# Side-chain recognition between a minibinder and a CRISPR type III-associated protein

The target is a CRISPR type III-associated protein domain-containing protein from Bacteroidota, or possibly one domain of it: MELTYKITFLSDWHCGSGLSGGAEADATVIKDDRNLPYIAGKTIKGLLKEALEEMYEVKPDTKEKICIDELLGYEIKDEKTKKVIETKSGIAFFSNATLPKEEKEDITPVLSDFLYRNIASTQIEKNGTAKDNSLRVMEVCIPITLEGRITGIASEKQIELLTNALKWVRHLGVNRNRGLGRCKFEITPKSN

The starting design is a minibinder of 89 residues: MTIKFDASGSYPQAALSMFLELARSGAKPKKLDIKVIIENDGKTEEYDVTAEDDDLKELIREAARQLKEIHRKNPGMEVKSISMTITER

Modelled complex:
């Protein structure tokens, strides 16, 4: 079974070295070899795993936990050392989220630079004054829509869980407190 | 022949929209004349961009270079209007 979705960004956004939540080391947006932005499948998987964990905390359900663990995989740890003994792979595959094919063709190669702009980033010292090197530049991507797929889904219950998790996610990337990365996921009809 | 496009909003979105519409139009322009009206720190400024080339990709590239220069000099600007007039081959 397969699930397709789109991500509509409602603000500028920055997805750096594939880690959600605080890659301050990356000043530039991750791009493919055509200068187009994308979100790695492992980043999508991580966001959905976090969403499912939050939903489980609100309404625990052991049956759903088993379905989630099958989808995403899990770790087996030694009880005493807390060291990972074994990792079980999830059955689901998470594609990269990329621009729609028609938009890729229309934008490349000449217009891809218009997807990005630089914003100022200022660090304030504890005394309320700007730091000497606080005028940093961060690249962001403009509001766009990306699309992606999740394949290898085994049941209708897993489709339901993933659908709910997608709808739960409201932010992606860094600096959500500065208004970056606001997004909405939507399930899309499959092509073919 | 003369074709006009208008856009507003953030600079990259307005520029992207305008050039995509040109690329999708099927027109074969040799000259672009672009007027940009911006607001920066409460002031309105007007800029003119002109590009000529027989190759559509090079025409867009040159016009885009000039627009990027305006943005680089005015990093906080908001585009009040952007309009493009094309002259066909």
């Amino acid at each position: 079974m397969e699930l397709t979705y789109k991500i509509t960004f409602l603000s500028d956004w920055h997805c750096g070295s594939g880690l959600s939540g605080g890659a301050e080391a990356d000043a530039t947006v991750i791009k493919d070899d055509r200068n187009l932005p994308y979100i790695a499948g492992k980043t999508i998987k991580g966001l959905l795993k976090e969403a499912l964990e939050e939903m489980y905390e609100v309404k625990p359900d052991t049956k759903e936990k088993i379905c989630i663990d099958e989808l995403l995989g899990y770790e087996i740890k030694d009880e005493k050392t807390k060291k990972v003994i074994e990792t079980k792979s999830g059955i689901a595959f998470f594609s990269n989220a990329t621009l729609p094919k028609e938009e890729k063709e229309d934008i490349t190669p000449v217009l891809s630079d218009f997807l990005y702009r630089n914003i100022a980033s200022t660090q304030i010292e504890k005394n309320g004054t700007a730091k000497d090197n606080s005028l940093r530049v961060m690249e962001v991507c403009i509001p766009i829509t990306l699309e992606g797929r999740i394949t290898g889904i085994a049941s209708e219950k897993q489709i339901e869980l993933l659908t709910n998790a997608l709808k739960w996610v409201r932010h992606l990337g860094v600096n959500r407190n500065r208004g970056l990365g606001r997004c909405k996921f939507e399930i899309t009809p499959k092509s073919n | 022949m003369t074709i006009k496009f208008d856009a507003s909003g953030s600079y990259p979105q307005a520029a992207l929209s305008m050039f995509l519409e040109l690329a999708r139009s099927g027109a074969k322009p040799k000259k672009l004349d672009i007027k940009v009206i911006i607001e920066n720190d409460g002031k309105t400024e007007e800029y003119d961009v002109t590009a000529e080339d027989d190759d559509l990709k090079e025409l867009i590239r040159e016009a885009a270079r000039q627009l990027k220069e305006i943005h680089r000099k005015n990093p906080g600007m908001e585009v009040k209007s952007i309009s493009m007039t094309i002259t066909e081959r």

The site is a largely helical stretch of the target. It presents the hydrophobic residues I107, V110, L111, F114 and L115 alongside the acidic E103, D106 and D113, and it extends to Y116 and R117 on a strand and I142 and P143 in a loop. The binder faces this surface with two helices. At the start, helix 1 makes contact through P12, Q13, A15, L16, F19, L20 and R24, and helix 2 through K57, I60, A64 and K68.

Each step makes one substitution in the incumbent, the best design so far, and is judged against it. All structures and outcomes are computational predictions, untested by experiment.

## Helix 2 opposite target V110 and F114

The first step is K57E, and its predicted effect is positive. Binder K57 rests against target V110, whereas the glutamate has no persistent partner. Elsewhere, binder L16 gains target L115, while binder L20 loses target L111 and binder I60 loses target V110. The charge reversal may let the helices settle differently, but the contacts offer no clear reason for the gain. K57E is carried forward.

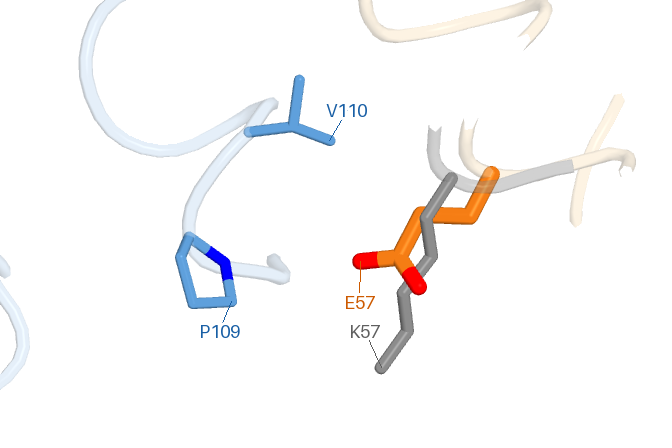
K57E near target P109 and V110, with the old side chain in gray, the new one in orange and the target's residues in blue. Only one of the repeated predictions is pictured each time, with dashes for its possible hydrogen bonds; a bond that most other predictions lack is treated as absent in the text.

Further along helix 2, A64F has a strongly negative predicted effect. The alanine's methyl group lies against target F114, and with phenylalanine in its place the binder can no longer be positioned reliably. The likely cause is crowding, since a helix that approaches closely enough for alanine to make contact leaves little room for a ring. A64 stays.

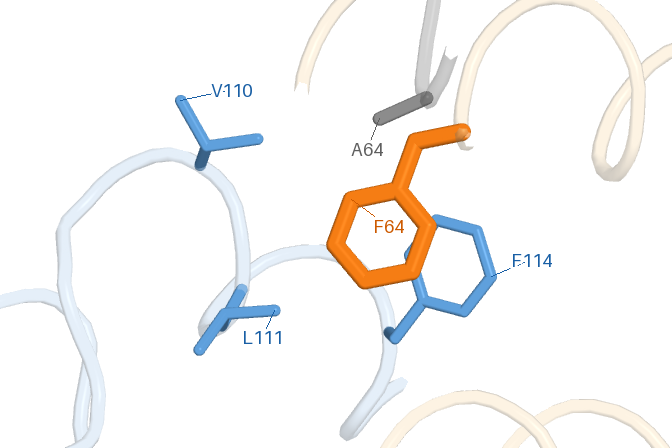
A64F with target V110, L111 and F114.

## The binder's two helices around target F114

For P12A, in helix 1, the predicted effect is negative. Proline fits against target F114, R117 and I142, but alanine only grazes F114 and I142. The proline ring supplies a compact, rigid nonpolar surface, which a single methyl group seems too small to replace. The incumbent keeps P12.

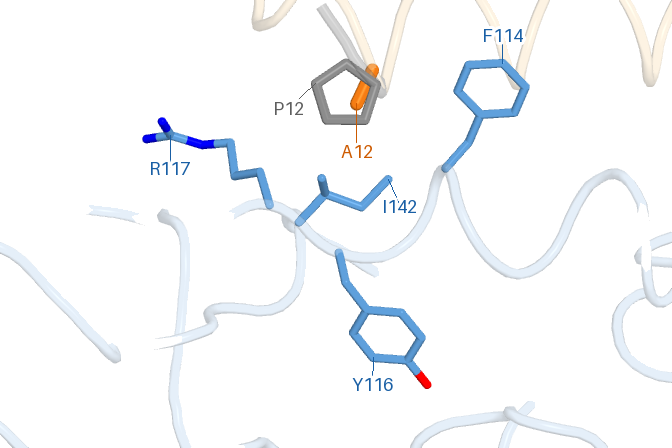
P12A beside target F114, Y116, R117 and I142.

Back on helix 2, K68V gives a negative predicted effect. The lysine lies along target D113 and F114 and forms a salt bridge with D113, while valine retains only F114. Lysine can pack with its hydrocarbon stem and pair with an acid through its charged tip. That combination appears to suit a place where an acidic and an aromatic residue are neighbors.

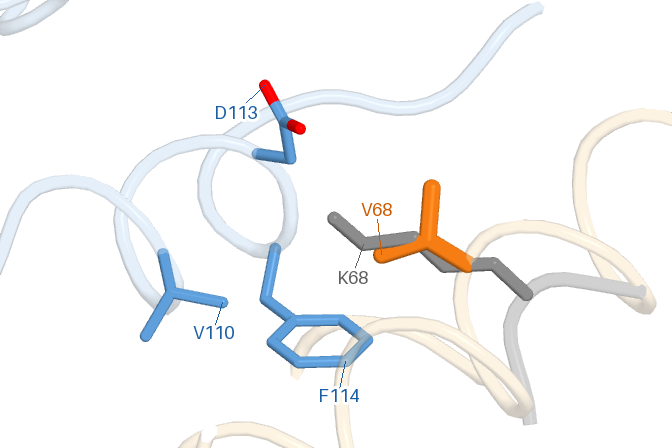
K68V opposite target V110, D113 and F114.

K68F puts a larger side chain at the same position, and the predicted effect is again negative. Phenylalanine touches both target D113 and F114, as lysine does, but cannot form the salt bridge. Taken with the valine result, this suggests that reaching D113 is insufficient without a complementary charge. K68 is retained.

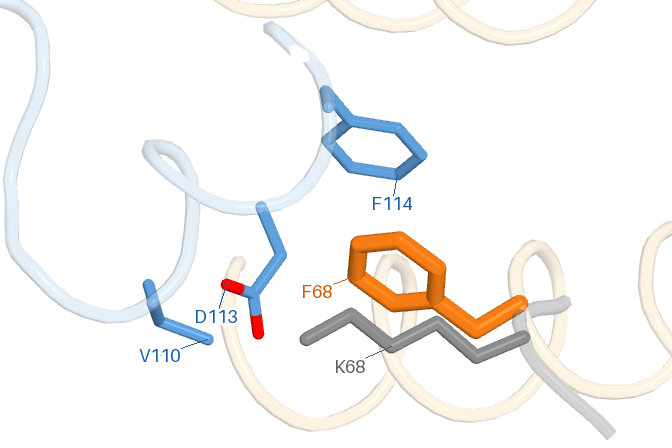
K68F opposite target V110, D113 and F114.

With A64L, the predicted effect is large and negative. The alanine's close contact with target F114 gives way to a complex with no dependable arrangement. Leucine is aliphatic and smaller than phenylalanine, yet it too fares badly, which points to bulk as their shared problem. Added hydrophobic surface helps only where there is space to bury it.

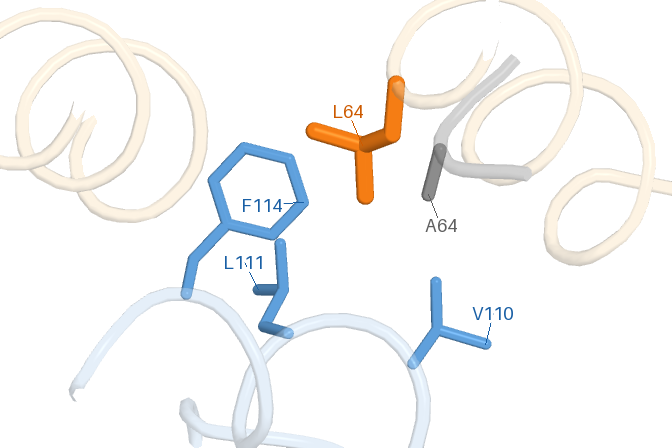
A64L with target V110, L111 and F114.

The next step, A15L in helix 1, has a negative predicted effect. Both alanine and leucine touch target F114. In the variant, however, binder P12 loses target F114 and I142, even as binder I60 regains target V110. The larger side chain plausibly levers the P12 end of helix 1 off the surface, so a substitution can keep its own contact while costing a neighbor's. A15 stays.

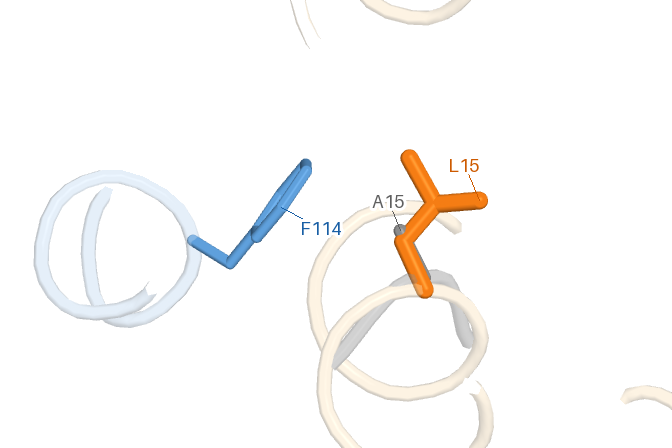
A15L next to target F114.

## Along helix 1

F19V follows, with a strongly negative predicted effect. Binder F19 spans target L111 and F114, and the valine variant has no well-defined placement on the target. Valine is also hydrophobic, but it is much shorter and less favorable in a helix. It probably cannot cover the patch that the broad ring covers.

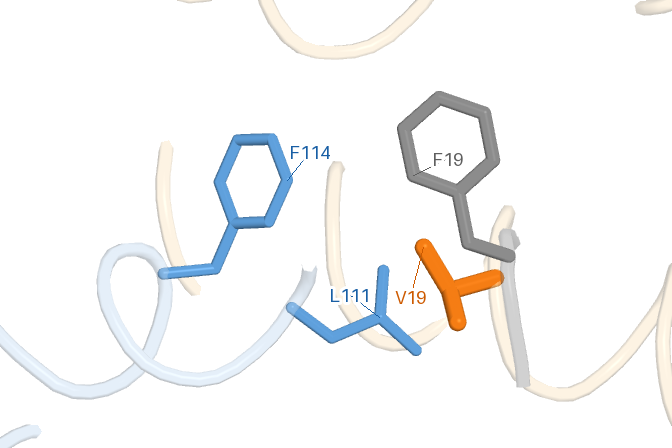
F19V, with the variant laid onto the earlier design's pose, beside target L111 and F114.

The predicted effect of L20S is also strongly negative. In the incumbent, the leucine sits against target D106 and I107; with serine, the binder's position becomes uncertain. A short polar side chain would leave I107 less covered and remove most of the packing surface at this position, which may explain the size of the loss. F19 and L20 both remain.

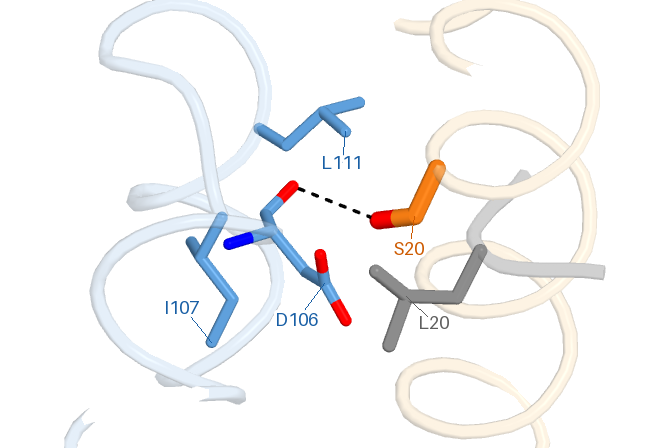
L20S near target D106, I107 and L111.

Substituting tyrosine for proline, P12Y, produces a negative predicted effect. Tyrosine keeps the proline's contacts with target F114 and R117 but exchanges I142 for Y116, and binder L20 recovers target L111. These contacts alone do not show an obviously poorer interface. Since both a smaller and a larger residue fall short, proline's particular shape, its fit against I142 or its restraint of the backbone may be what matters.

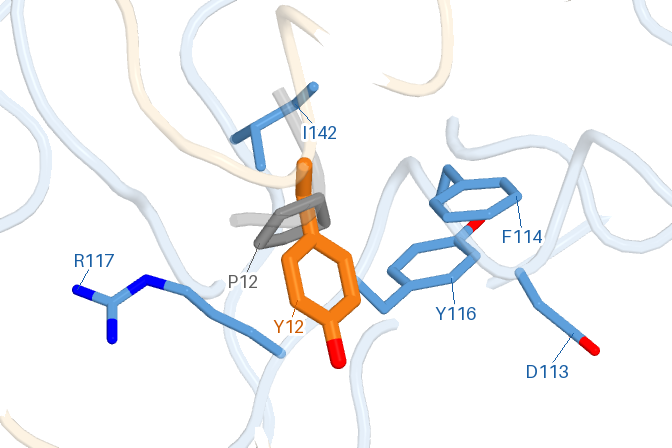
P12Y among target D113, F114, Y116, R117 and I142.

For A23I, the predicted effect is positive. Alanine makes no lasting contact with the target, while isoleucine just reaches target D106 and L111. The adjacent binder residue, R24, also adds a salt bridge with target E103 to the one it has with D106. The benefit may come from extending the hydrophobic face of the helix, from repositioning the arginine, or from both. A23I joins K57E in the incumbent.

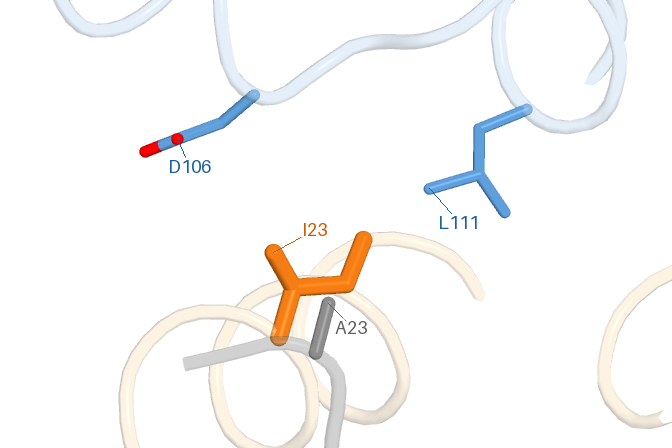
A23I beside target D106 and L111.

L16K changes the middle of the same face, and its predicted effect is strongly negative. The leucine nestles among target L111, F114 and L115, whereas the lysine variant yields no trustworthy binding geometry. Burying a charged amino group among nonpolar side chains means stripping away its water with little in return, and that penalty is a likely explanation here.

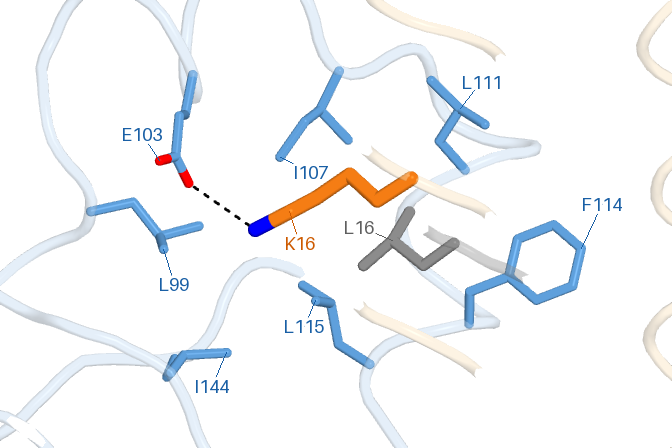
L16K with the surrounding target residues, including I107, L111, F114 and L115.

Exchanging leucine for its isomer, L16I, likewise has a large negative predicted effect. Isoleucine keeps target L111, F114 and L115 and adds I107, and binder L67 comes against target F114. The salt bridge between binder R24 and target E103 is lost, but the contacts do not account for so large a drop. Isoleucine branches next to the backbone, which may strain the helix or spoil a close fit. The incumbent keeps L16.

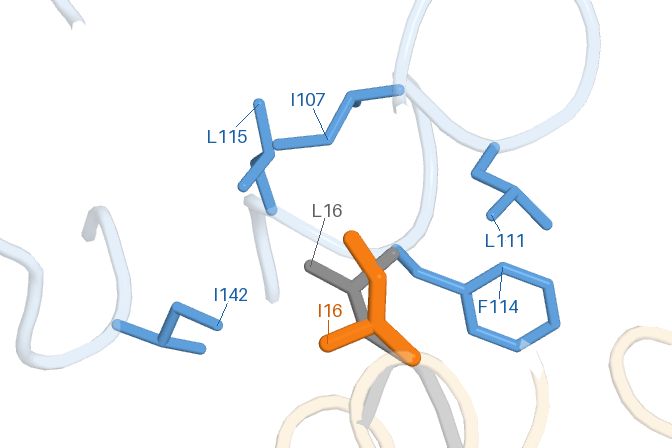
L16I among target I107, L111, F114, L115 and I142.

## The polar rim of the site

On helix 2, H71R has a positive predicted effect. Histidine has no consistent contact with the target, but arginine donates a hydrogen bond to the backbone of target Y116. Binder L16 also picks up target I107. Arginine's greater reach presumably lets it span a gap that histidine cannot, tying this part of the helix to the target's strand. H71R is carried forward with K57E and A23I.

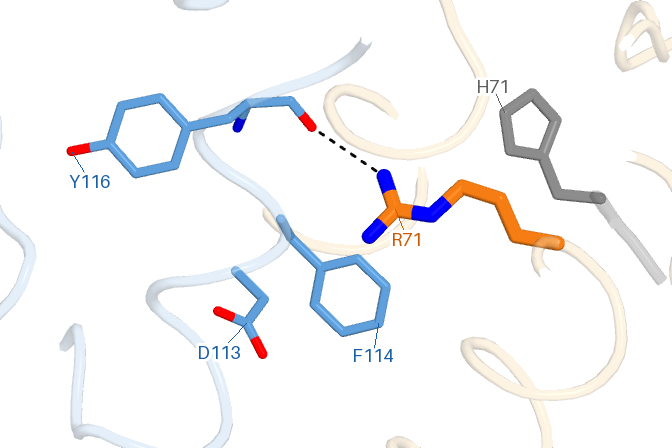
H71R near target D113, F114 and Y116.

The predicted effect of R65E is essentially neutral. Binder R65 has no stable partner on the target, and the glutamate merely brushes target V110. Tolerance of a full charge reversal suggests that this side chain mostly faces solvent. The incumbent is unchanged.

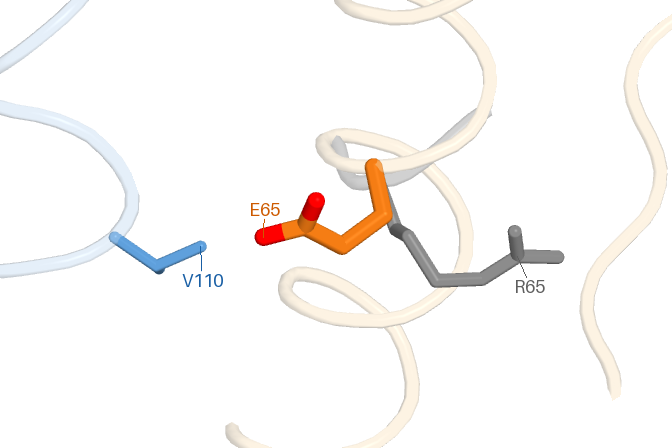
R65E near target V110.

R24N, on helix 1, also leaves the prediction about where it was. Arginine forms salt bridges with target E103 and D106, while asparagine makes only a glancing contact with D106. Binder I23 settles more firmly against D106, which may compensate. It is also possible that these salt bridges contribute little, since water competes effectively for exposed charges. R24 stays in the incumbent.

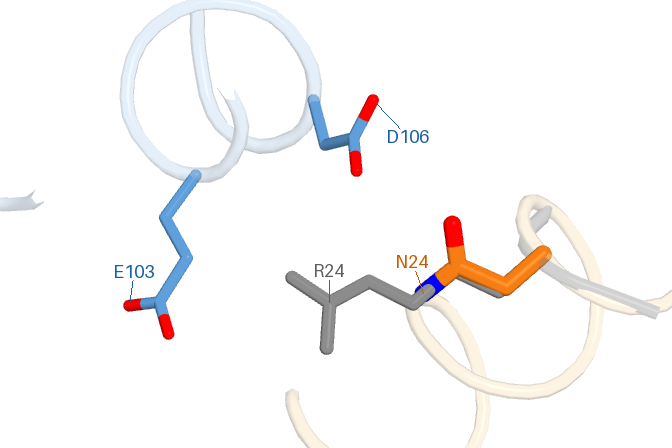
R24N facing target E103 and D106.

K68V is now tried in an incumbent that includes I23 and R71, and the predicted effect is strongly negative. Here the lysine donates a hydrogen bond to the backbone of target V110, besides lying against D113 and F114 and pairing with the charge of D113. Valine again keeps only F114. The penalty exceeds that of the earlier K68V step, plausibly because the lysine now has more to lose. The cost of a substitution can depend on the design in which it is made.

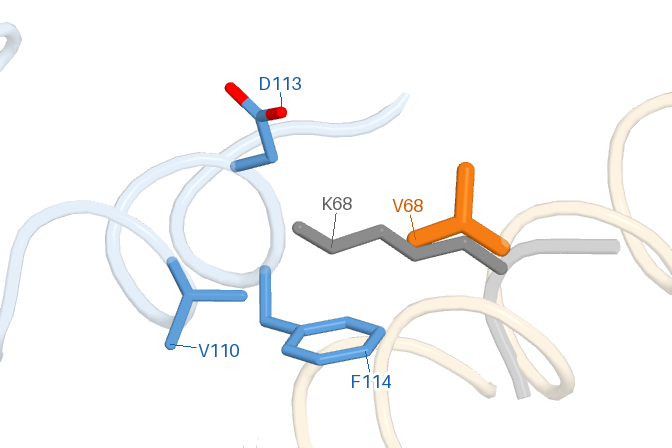
K68V with target V110, D113 and F114.

## The interface as a whole

The best design overall carries K57E, A23I and H71R, and their combined predicted effect relative to the start is strongly positive. Its sequence is: MTIKFDASGSYPQAALSMFLELIRSGAKPKKLDIKVIIENDGKTEEYDVTAEDDDLEELIREAARQLKEIRRKNPGMEVKSISMTITER

Its interface is predicted with confidence. Binder P12, A15, L16 and F19 from helix 1, together with A64, L67 and K68 from helix 2, surround target F114. Toward one edge, binder S10 meets target R117, and binder Q13 meets target I142 and P143. On helix 2, I60 and R61 lie against target L111 and V110, respectively.

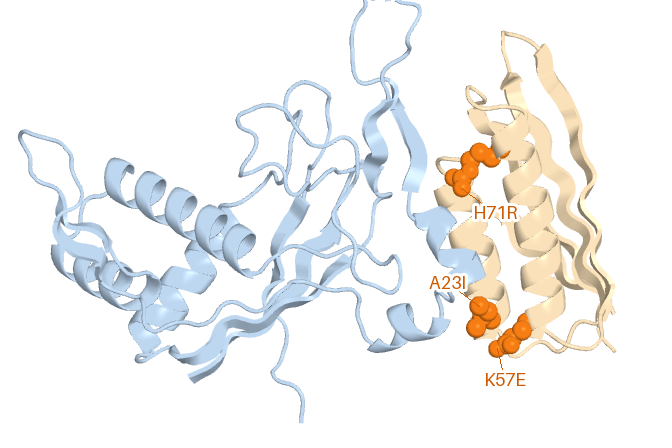
The whole final complex, with the target in pale blue, the binder in pale orange and the side chains that differ from the start as orange spheres.

The predictions favor a binder with a closely fitted hydrophobic face over target I107, L111, F114 and L115. Helix 1 carries much of it, with leucine at 16, phenylalanine at 19 and leucine at 20. Shape appears to count as well as hydrophobicity, because isoleucine at 16 and valine at 19 are heavily penalized, as are lysine at 16 and serine at 20. Where the helices pass close to target F114, small side chains are preferred: alanine at 15 and especially at 64, where bulk should be avoided. Proline suits position 12 better than alanine or tyrosine, while position 23, at the margin, benefits from isoleucine.

Around that face, the predictions favor long, basic side chains at particular places on helix 2. Lysine at 68 engages target D113 and the V110 backbone, and neither hydrophobic replacement matches it. Arginine at 71 reaches the backbone of target Y116. Positive charge is not favored everywhere, however, despite the acidic residues of the site. Glutamate is preferred to lysine at binder position 57, and the arginines at 24 and 65 can give way to asparagine and glutamate, respectively, with little predicted change.